The target was a DUF721 domain-containing protein from Actinomycetota.

Target sequence: MNREPEKINPNNNSLGINFKNSKKIENYITNSHYKWAEDVVAGPVLGDTLVVYVDNSRVKKIVQLDEQNLLINIEKNTKISLKNIDIQISNLKQ

Starting nanobody, numbered sequentially along the chain: QVQLQESGGGLVQAGGSLRLSCAASGSNLRGYYKGWYRQAPGKQREFVAISFMEYAEYAGSVKGRFTISRDNAKNTVYLQMNSLEPEDTAVYYCNVGRKGREYWGQGTQVTVSA

A model of the two together, with the target as the first chain:
């Protein structure tokens, strides 16, 4: 059986991943007051957008309610200015 | 605790190919940053490749020749190394990280002869 490894999109242009900033923001969220922090995969940062992966629509809505507050607190705590959060539903198995 | 075991290193002639494997146990690697680093004798460890979810980045010296990938069912990260050059000779280390915690394998030797 020909099994292909999971594709990894190398489609990085001038707005590609900032891994350094992604790790800083992940660490901030992990240590934050947000009750949902343990239920998500926070990152990566693509240009001025933070991607947040969640398991289901319930968690997505909870994170959405905190979006404006989160962007402000990220800038305060990491000095990284972001404009948007992109919340994607994905199966996050433990 | 995540435990990592690299394999697939060896001796290869210049222009050849190798595929390194990094098998993980103790945790599912989804949501982890996954990377490969290398260290030649007398040099500092240097970045080779990193991936996170569906995204990847490579060191300039290996871009186009090396490809990072993964097999979630086997909980394994790969580094496909093509068009190998003697300057690629090093111990290659697998690294995974999440939420400020990092784990390293013990390394696998790659030797590229002229």
């Amino acid at each position: 059986m020909n099994r292909e490894p999971e594709k990894i999109n190398p489609n990085n242009n001038s707005l590609g991943i900032n891994f350094k900033n992604s790790k800083k923001i992940e660490n901030y969220i992990t240590n934050s007051h947000y009750k949902w922090a343990e239920d998500v995969v926070a990152g990566p940062v693509l240009g001025d957008t933070l991607v947040v992966y969640v398991d289901n629509s319930r968690v997505k809505k909870i994170v959405q309610l905190d979006e404006q507050n989160l962007l402000i607190n990220i800038e305060k705590n990491t000095k990284i200015s972001l404009k948007n959060i992109d919340i994607q539903i994905s199966n996050l198995k433990q | 605790q995540v435990q990592l075991q690299e394999s697939g290193g060896g001796l290869v002639q210049a222009g050849g190919s190798l595929r390194l494997s990094c098998a993980a146990s103790g945790s599912n690697l989804r949501g982890y940053y996954k990377g490969w680093y290398r260290q030649a004798p007398g040099k500092q460890r240097e970045f080779v490749a990193i991936s996170f979810m569906e995204y990847a980045e490579y060191a300039g010296s290996v871009k186009g020749r090396f490809t990072i990938s993964r097999d979630n069912a086997k909980n394994t990260v790969y580094l496909q190394m093509n068009s190998l050059e003697p300057e690629d000779t090093a111990v290659y280390y697998c690294n995974v990280g999440r939420k400020g915690r990092e784990y390293w394998g013990q390394g696998t030797q790659v030797t590229v002869s002229a």

All structures and binding effects were computed, not measured.

Under F52M+R98T, the interface was predicted to be neither stronger nor weaker. In the binder's CDR2, Phe52 had rested against target Phe19, Val41, Gly43 and Pro44. Methionine, also hydrophobic, kept Phe19 and Gly43. In CDR3, Arg98 had only skimmed the target, so threonine probably had little to give up. The starting design remained the parent sequence.

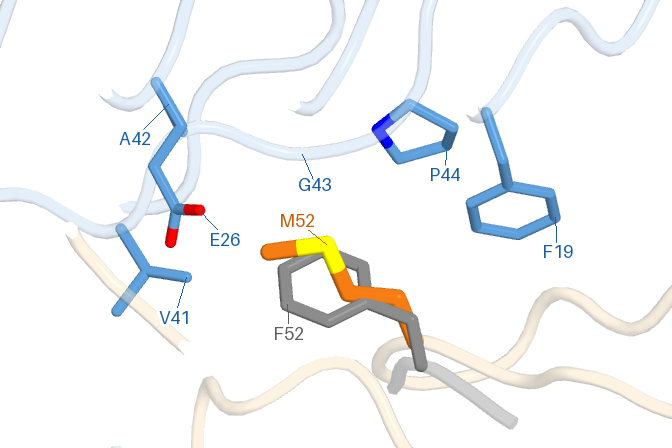
F52M near target Phe19, Val41, Gly43 and Pro44, with the old side chain gray, the new one orange and target residues blue. Throughout, dashed lines are the polar contacts of just the one model drawn; some don't hold up in repeat predictions, and the text doesn't count them.

Applied to this binder, N28F+S51D was predicted to be neutral. Asn28 in CDR1 had grazed target Lys93, and Ser51 in CDR2 had grazed target Ile8 and Phe19. Neither new residue made a lasting contact. Elsewhere, hydrogen bonds to target Ser90 and Tyr53 disappeared while binder Phe52 and Tyr55 found extra packing, perhaps an even trade. Neither replacement was kept.

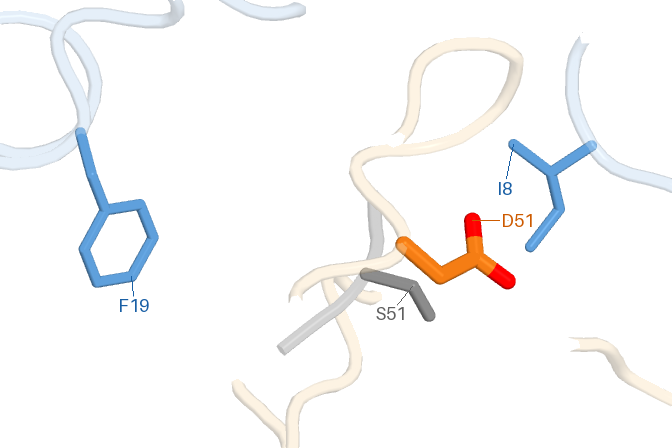
S51D beside target Ile8 and Phe19.

The complex bearing K34A+K99G was predicted to be tighter, and this variant became the parent sequence. Binder position 34 made no lasting contact before or after. In CDR3, Lys99 had lain against Glu26 and Thr30 of a target helix, with a backbone hydrogen bond to Glu26. Glycine kept that bond and added one to target Asn31. Binder Tyr33 also gained hydrogen bonds to the backbone of target Ser22 and Lys23. Losing the long side chain may have let the binder settle closer to the helix, although this variant alone could not separate the two replacements.

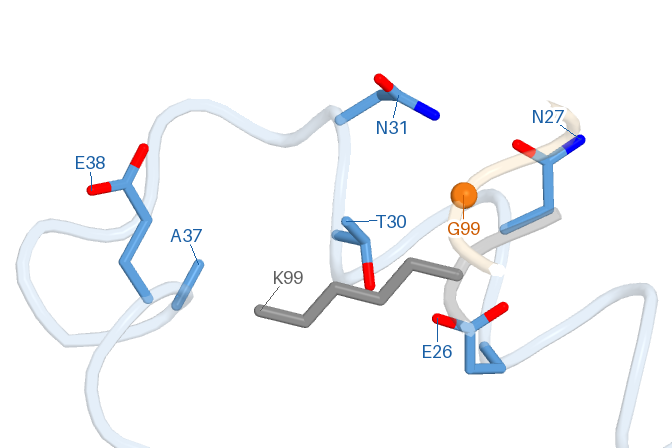
K99G near target Glu26, Asn27, Thr30 and Asn31.

Carrying R98N, the binder was expected to attach far less firmly, and the variant was dropped. In the new parent sequence, Arg98 formed a salt bridge with target Glu26 and a hydrogen bond to the backbone of target Val40. Short, uncharged asparagine made neither, and the binder moved, losing Tyr33's hydrogen bonds to the helix. An arginine that had seemed dispensable in the first variant apparently mattered once it was engaged.

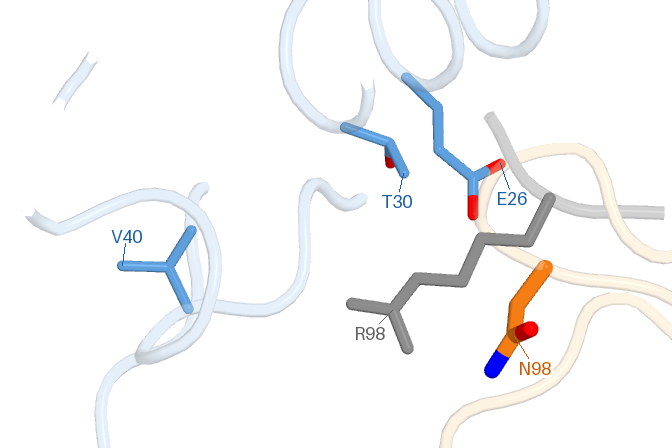
R98N with target Glu26, Thr30 and Val40.

For Y33D+A56K, the computed verdict was a large loss. Tyr33 in CDR1 had covered target Phe19, Ser22, Lys23 and Glu26 while hydrogen bonding to the helix backbone. Aspartate offered only a salt bridge to Lys23. In CDR2, Lys56 lost alanine's faint contact with target Phe19, and the binder changed position. The missing ring was the likelier cause, though the replacements were not tested separately. Both were discarded.

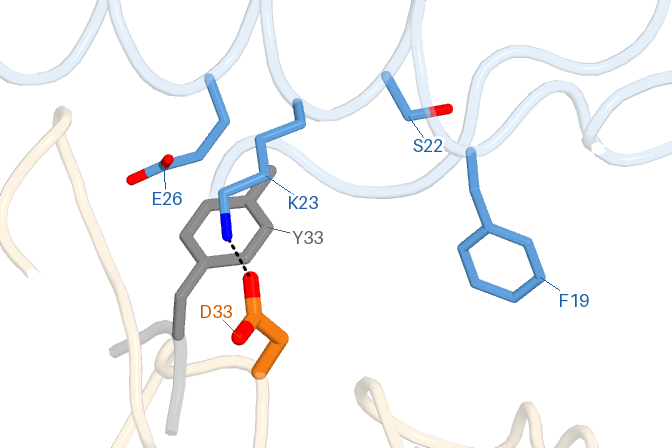
Y33D facing target Phe19, Ser22, Lys23 and Glu26.

Under G99K, the interface was predicted to become much weaker, so glycine stayed. Lysine again lay against target Glu26 and Thr30, but the backbone bond to target Asn31 vanished, as did binder Tyr33's bonds to the helix. Because Ala34 was still present, this reversal pointed to Gly99 as the source of the earlier gain. Close backbone approach seemed more valuable here than side-chain packing.

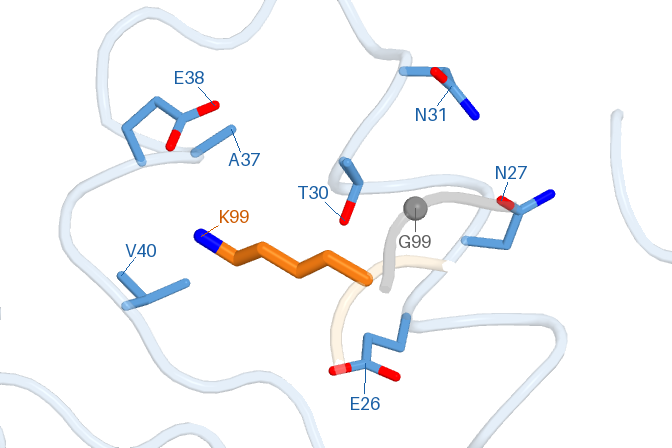
G99K near target Glu26, Asn27, Thr30 and Asn31.

Applied to the parent sequence, R30T+F52R was predicted to be neutral and was not kept. In CDR1, Thr30 lost arginine's hydrogen bond to the backbone of target Asn91 but touched target Leu92 and Gln94. Arg52 retained packing with target Phe19 and Val41, and added a salt bridge to Glu26 and a hydrogen bond to the Ala42 backbone. The binder reoriented, and its Tyr33 lost hold of target Phe19 and Ser22. The new polar contacts may simply have offset the losses.

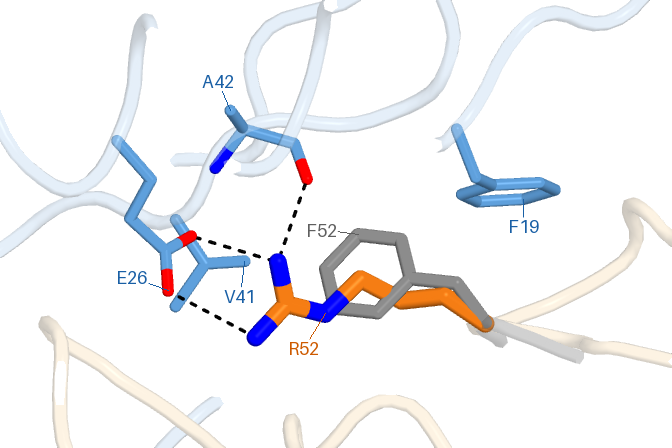
F52R with target Phe19, Glu26, Val41 and Ala42, the old binder overlaid on the new pose.

The complex bearing G31F was computed to be tighter, and phenylalanine was carried forward. Gly31 in CDR1 had hardly reached target Val41, whereas the ring settled against both Val41 and Leu92. The binder adjusted, giving up Arg30's contact with target Leu92, Phe52's with target Val41 and Arg98's bond to target Val40. Covering two hydrophobic side chains with one ring apparently outweighed those costs.

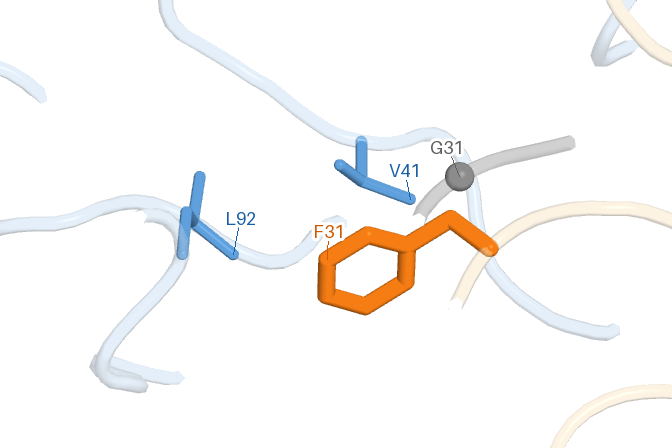
G31F beside target Val41 and Leu92.

Carrying F52A+A56F, the binder was predicted to attach much less firmly, and the parent sequence stood. Binder Phe52 had spanned target Phe19, Gly43 and Pro44, but alanine only brushed Phe19. The new ring at binder position 56 merely grazed target Leu15 and Phe19. Since methionine and arginine had been tolerated at 52, alanine may have been too small, although Phe56 could also have disturbed the fit.

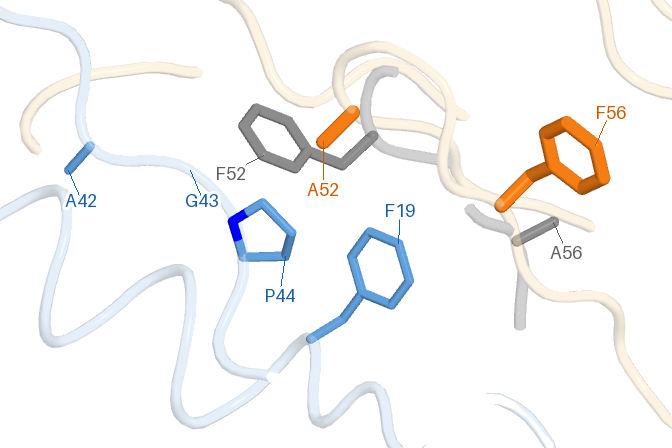
F52A+A56F near target Phe19, Ala42, Gly43 and Pro44.

For Y55H+Y58R, both in CDR2, the computed verdict was neutral, and neither was retained. Tyr55 had occupied a hydrophobic patch formed by target Leu15, Ile17, Phe19, Pro44 and Leu46. Histidine lost the two leucines but kept the rest, suggesting that a smaller ring could serve. Binder position 58 stayed peripheral, trading a faint contact with target Glu4 for one with Ile8.

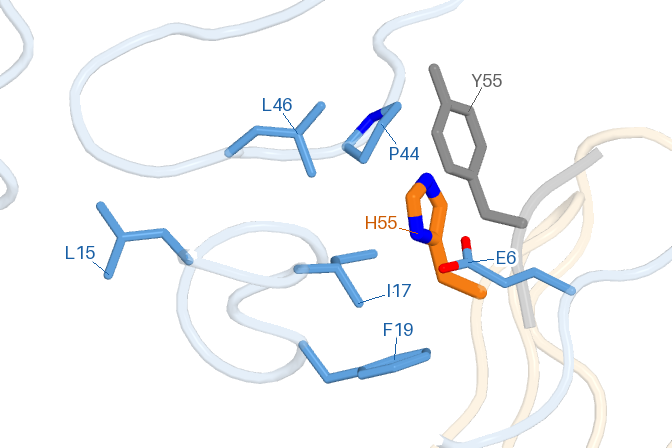
Y55H among target Leu15, Ile17, Phe19, Pro44 and Leu46.

Under Y55D, the interface was predicted to become far weaker, so tyrosine stayed. Binder Asp55 reached only target Ile17 and Phe19, losing Leu15, Leu46 and the Pro44 contact that histidine had preserved. A carboxylate is costly to strip of water, and these nonpolar residues offered it no partner, which probably compounded the lost packing.

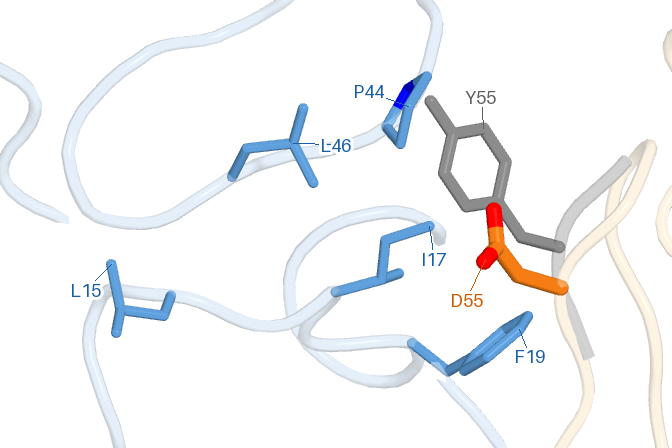
Y55D among target Leu15, Ile17, Phe19, Pro44 and Leu46.

Applied to the parent sequence, Y33R was predicted to be highly detrimental and was rejected. Arginine still touched target Phe19 and Lys23 and formed a salt bridge with Glu26, but it lost tyrosine's packing and hydrogen bond at Ser22. The binder moved, and its Gly99 and Gly100 lost their backbone bonds to target Asn31 and Asn27. A salt bridge of either polarity had now seemed a poor substitute for tyrosine.

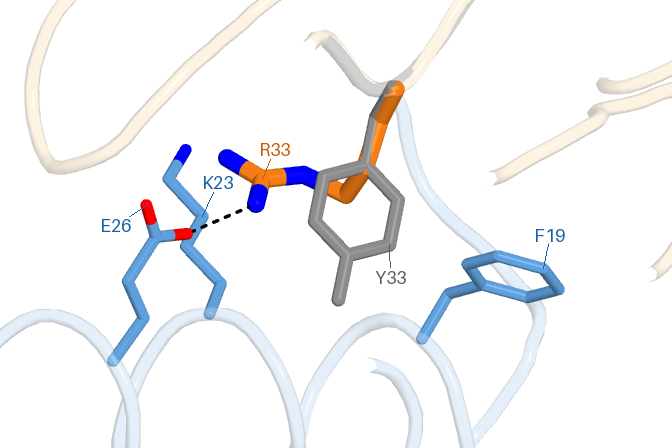
Y33R with target Phe19, Lys23 and Glu26, the old binder overlaid on the new pose.

The complex bearing Y55W+G99N was expected to be looser, and the variant was set aside. Binder Trp55 kept most of tyrosine's contacts, missing only target Leu15. Binder Asn99 gained a hydrogen bond to target Thr30 but lost the backbone bond to Asn31, and neighboring Gly100 lost its bond to target Asn27. The resemblance to G99K suggested that a side chain at 99 was again the problem, though tryptophan may have contributed.

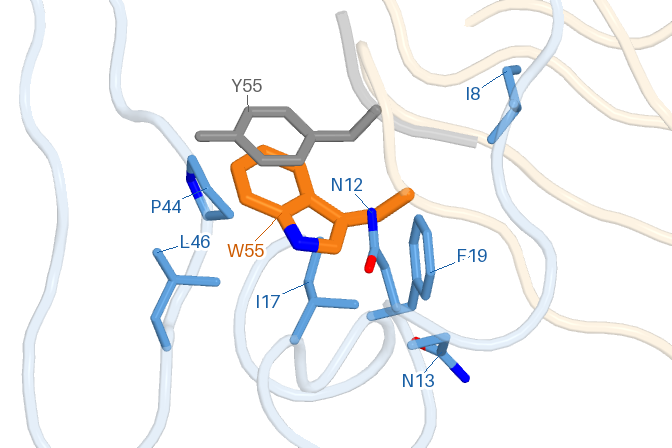
Y55W near target Ile17, Phe19, Pro44 and Leu46.

Carrying Y33L, the binder was predicted to attach far less firmly, so Tyr33 remained. Leucine touched target Phe19 and Lys23 but not Ser22 or Glu26, and it had no hydroxyl to bond with the helix backbone. Binder Tyr55 also slipped away from target Phe19. Hydrophobicity alone was apparently insufficient at position 33.

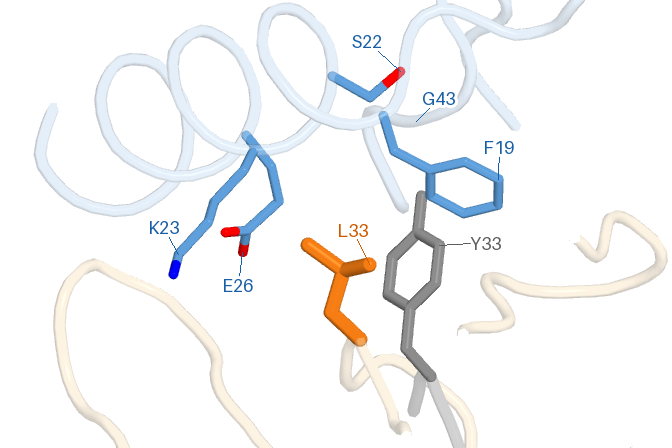
Y33L facing target Phe19, Ser22, Lys23 and Glu26.

For R30E+Y33G, the computed verdict was a large loss, and both were discarded. The complex could not be modelled reliably, so the new contacts were unknown. The pair removed the side chains of binder Arg30, which had bonded to target Asn91, and Tyr33, which had covered the helix. Stripping away tyrosine was a plausible cause, but the charge reversal at 30 could not be judged separately.

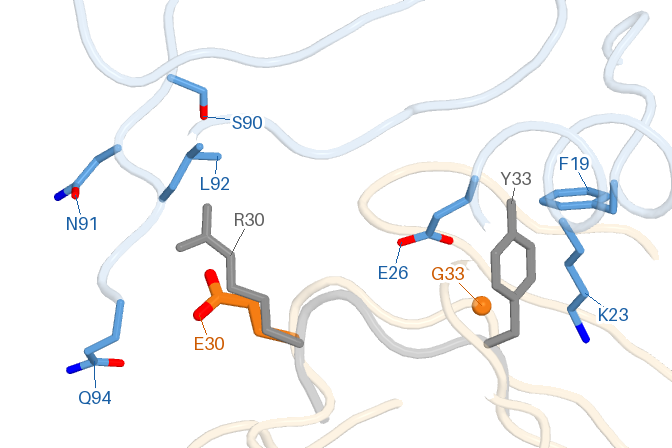
R30E+Y33G with target Phe19, Lys23, Glu26, Asn91 and Leu92.

Under M53L+Y58N, the interface was predicted to become stronger, and this variant became the parent sequence. In CDR2, Leu53 lay against target Tyr53 just as methionine had, while Asn58 lost tyrosine's faint contact with target Glu4. The binder repositioned, bringing its framework residue Thr67 against target Pro10. These contacts did not clearly explain the gain, and neither replacement could be credited alone.

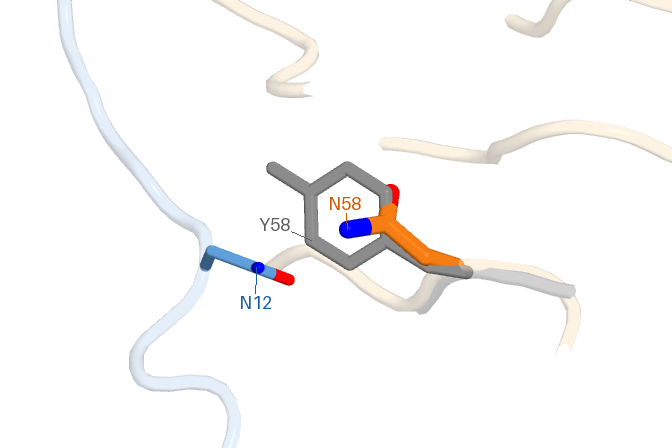
Y58N near target Asn12, the old binder overlaid on the new pose.

Applied to this new parent sequence, F52L was predicted to be neutral and was not kept. Leucine retained target Pro44 but lost Phe19 and Gly43, and binder Thr67 left target Pro10. The contacts did not explain why this cost so little, but the result agreed with the earlier tolerance at position 52.

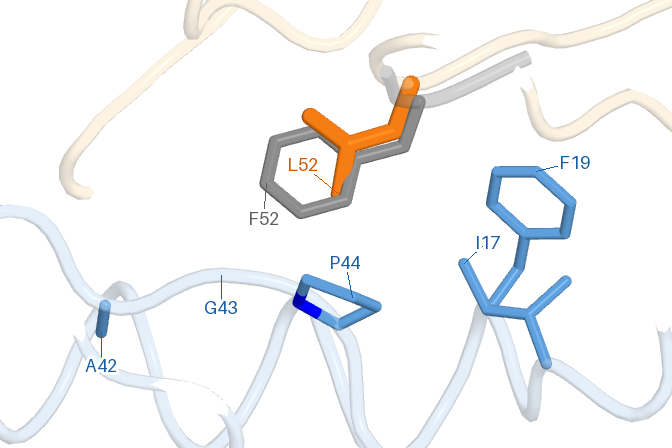
F52L near target Phe19, Ala42, Gly43 and Pro44.

The best design therefore carried G31F+K34A+M53L+Y58N+K99G. Its interface was modelled with confidence, and it was predicted to bind far better than the starting nanobody.

Final sequence: QVQLQESGGGLVQAGGSLRLSCAASGSNLRFYYAGWYRQAPGKQREFVAISFLEYAENAGSVKGRFTISRDNAKNTVYLQMNSLEPEDTAVYYCNVGRGGREYWGQGTQVTVSA

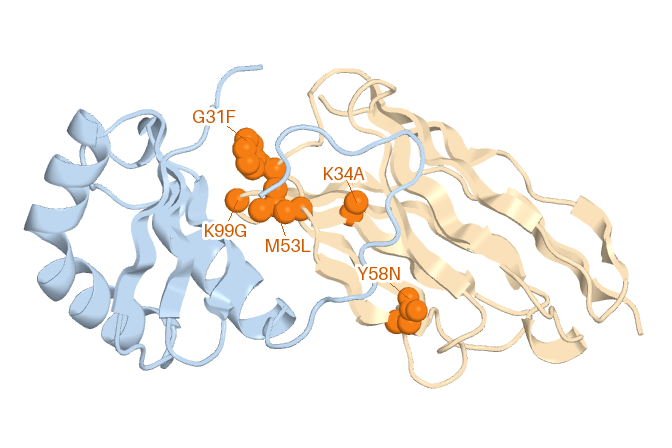
The final complex, with the target pale blue, the binder pale orange and the side chains that differ from the start as orange spheres.

Overall, the predictions favored a close fit along the target helix from Phe19 to Asn31. There the binder did best with tyrosine at 33, supplying both a ring and a hydrogen bond, and arginine at 98, pairing with target Glu26. Glycine at 99 appeared to let the CDR3 backbone bond directly to the helix.

On the neighboring hydrophobic surface, the predictions favored phenylalanine at binder position 31, against target Val41 and Leu92, and a ring at 55, against target Ile17, Phe19 and Pro44. Binder position 52 accepted several medium or large side chains, and leucine at 53 with asparagine at 58 helped as a pair. The changes to avoid were replacing Tyr33, shortening an engaged Arg98, adding a side chain at 99, placing aspartate at 55 and, less certainly, shrinking 52 to alanine.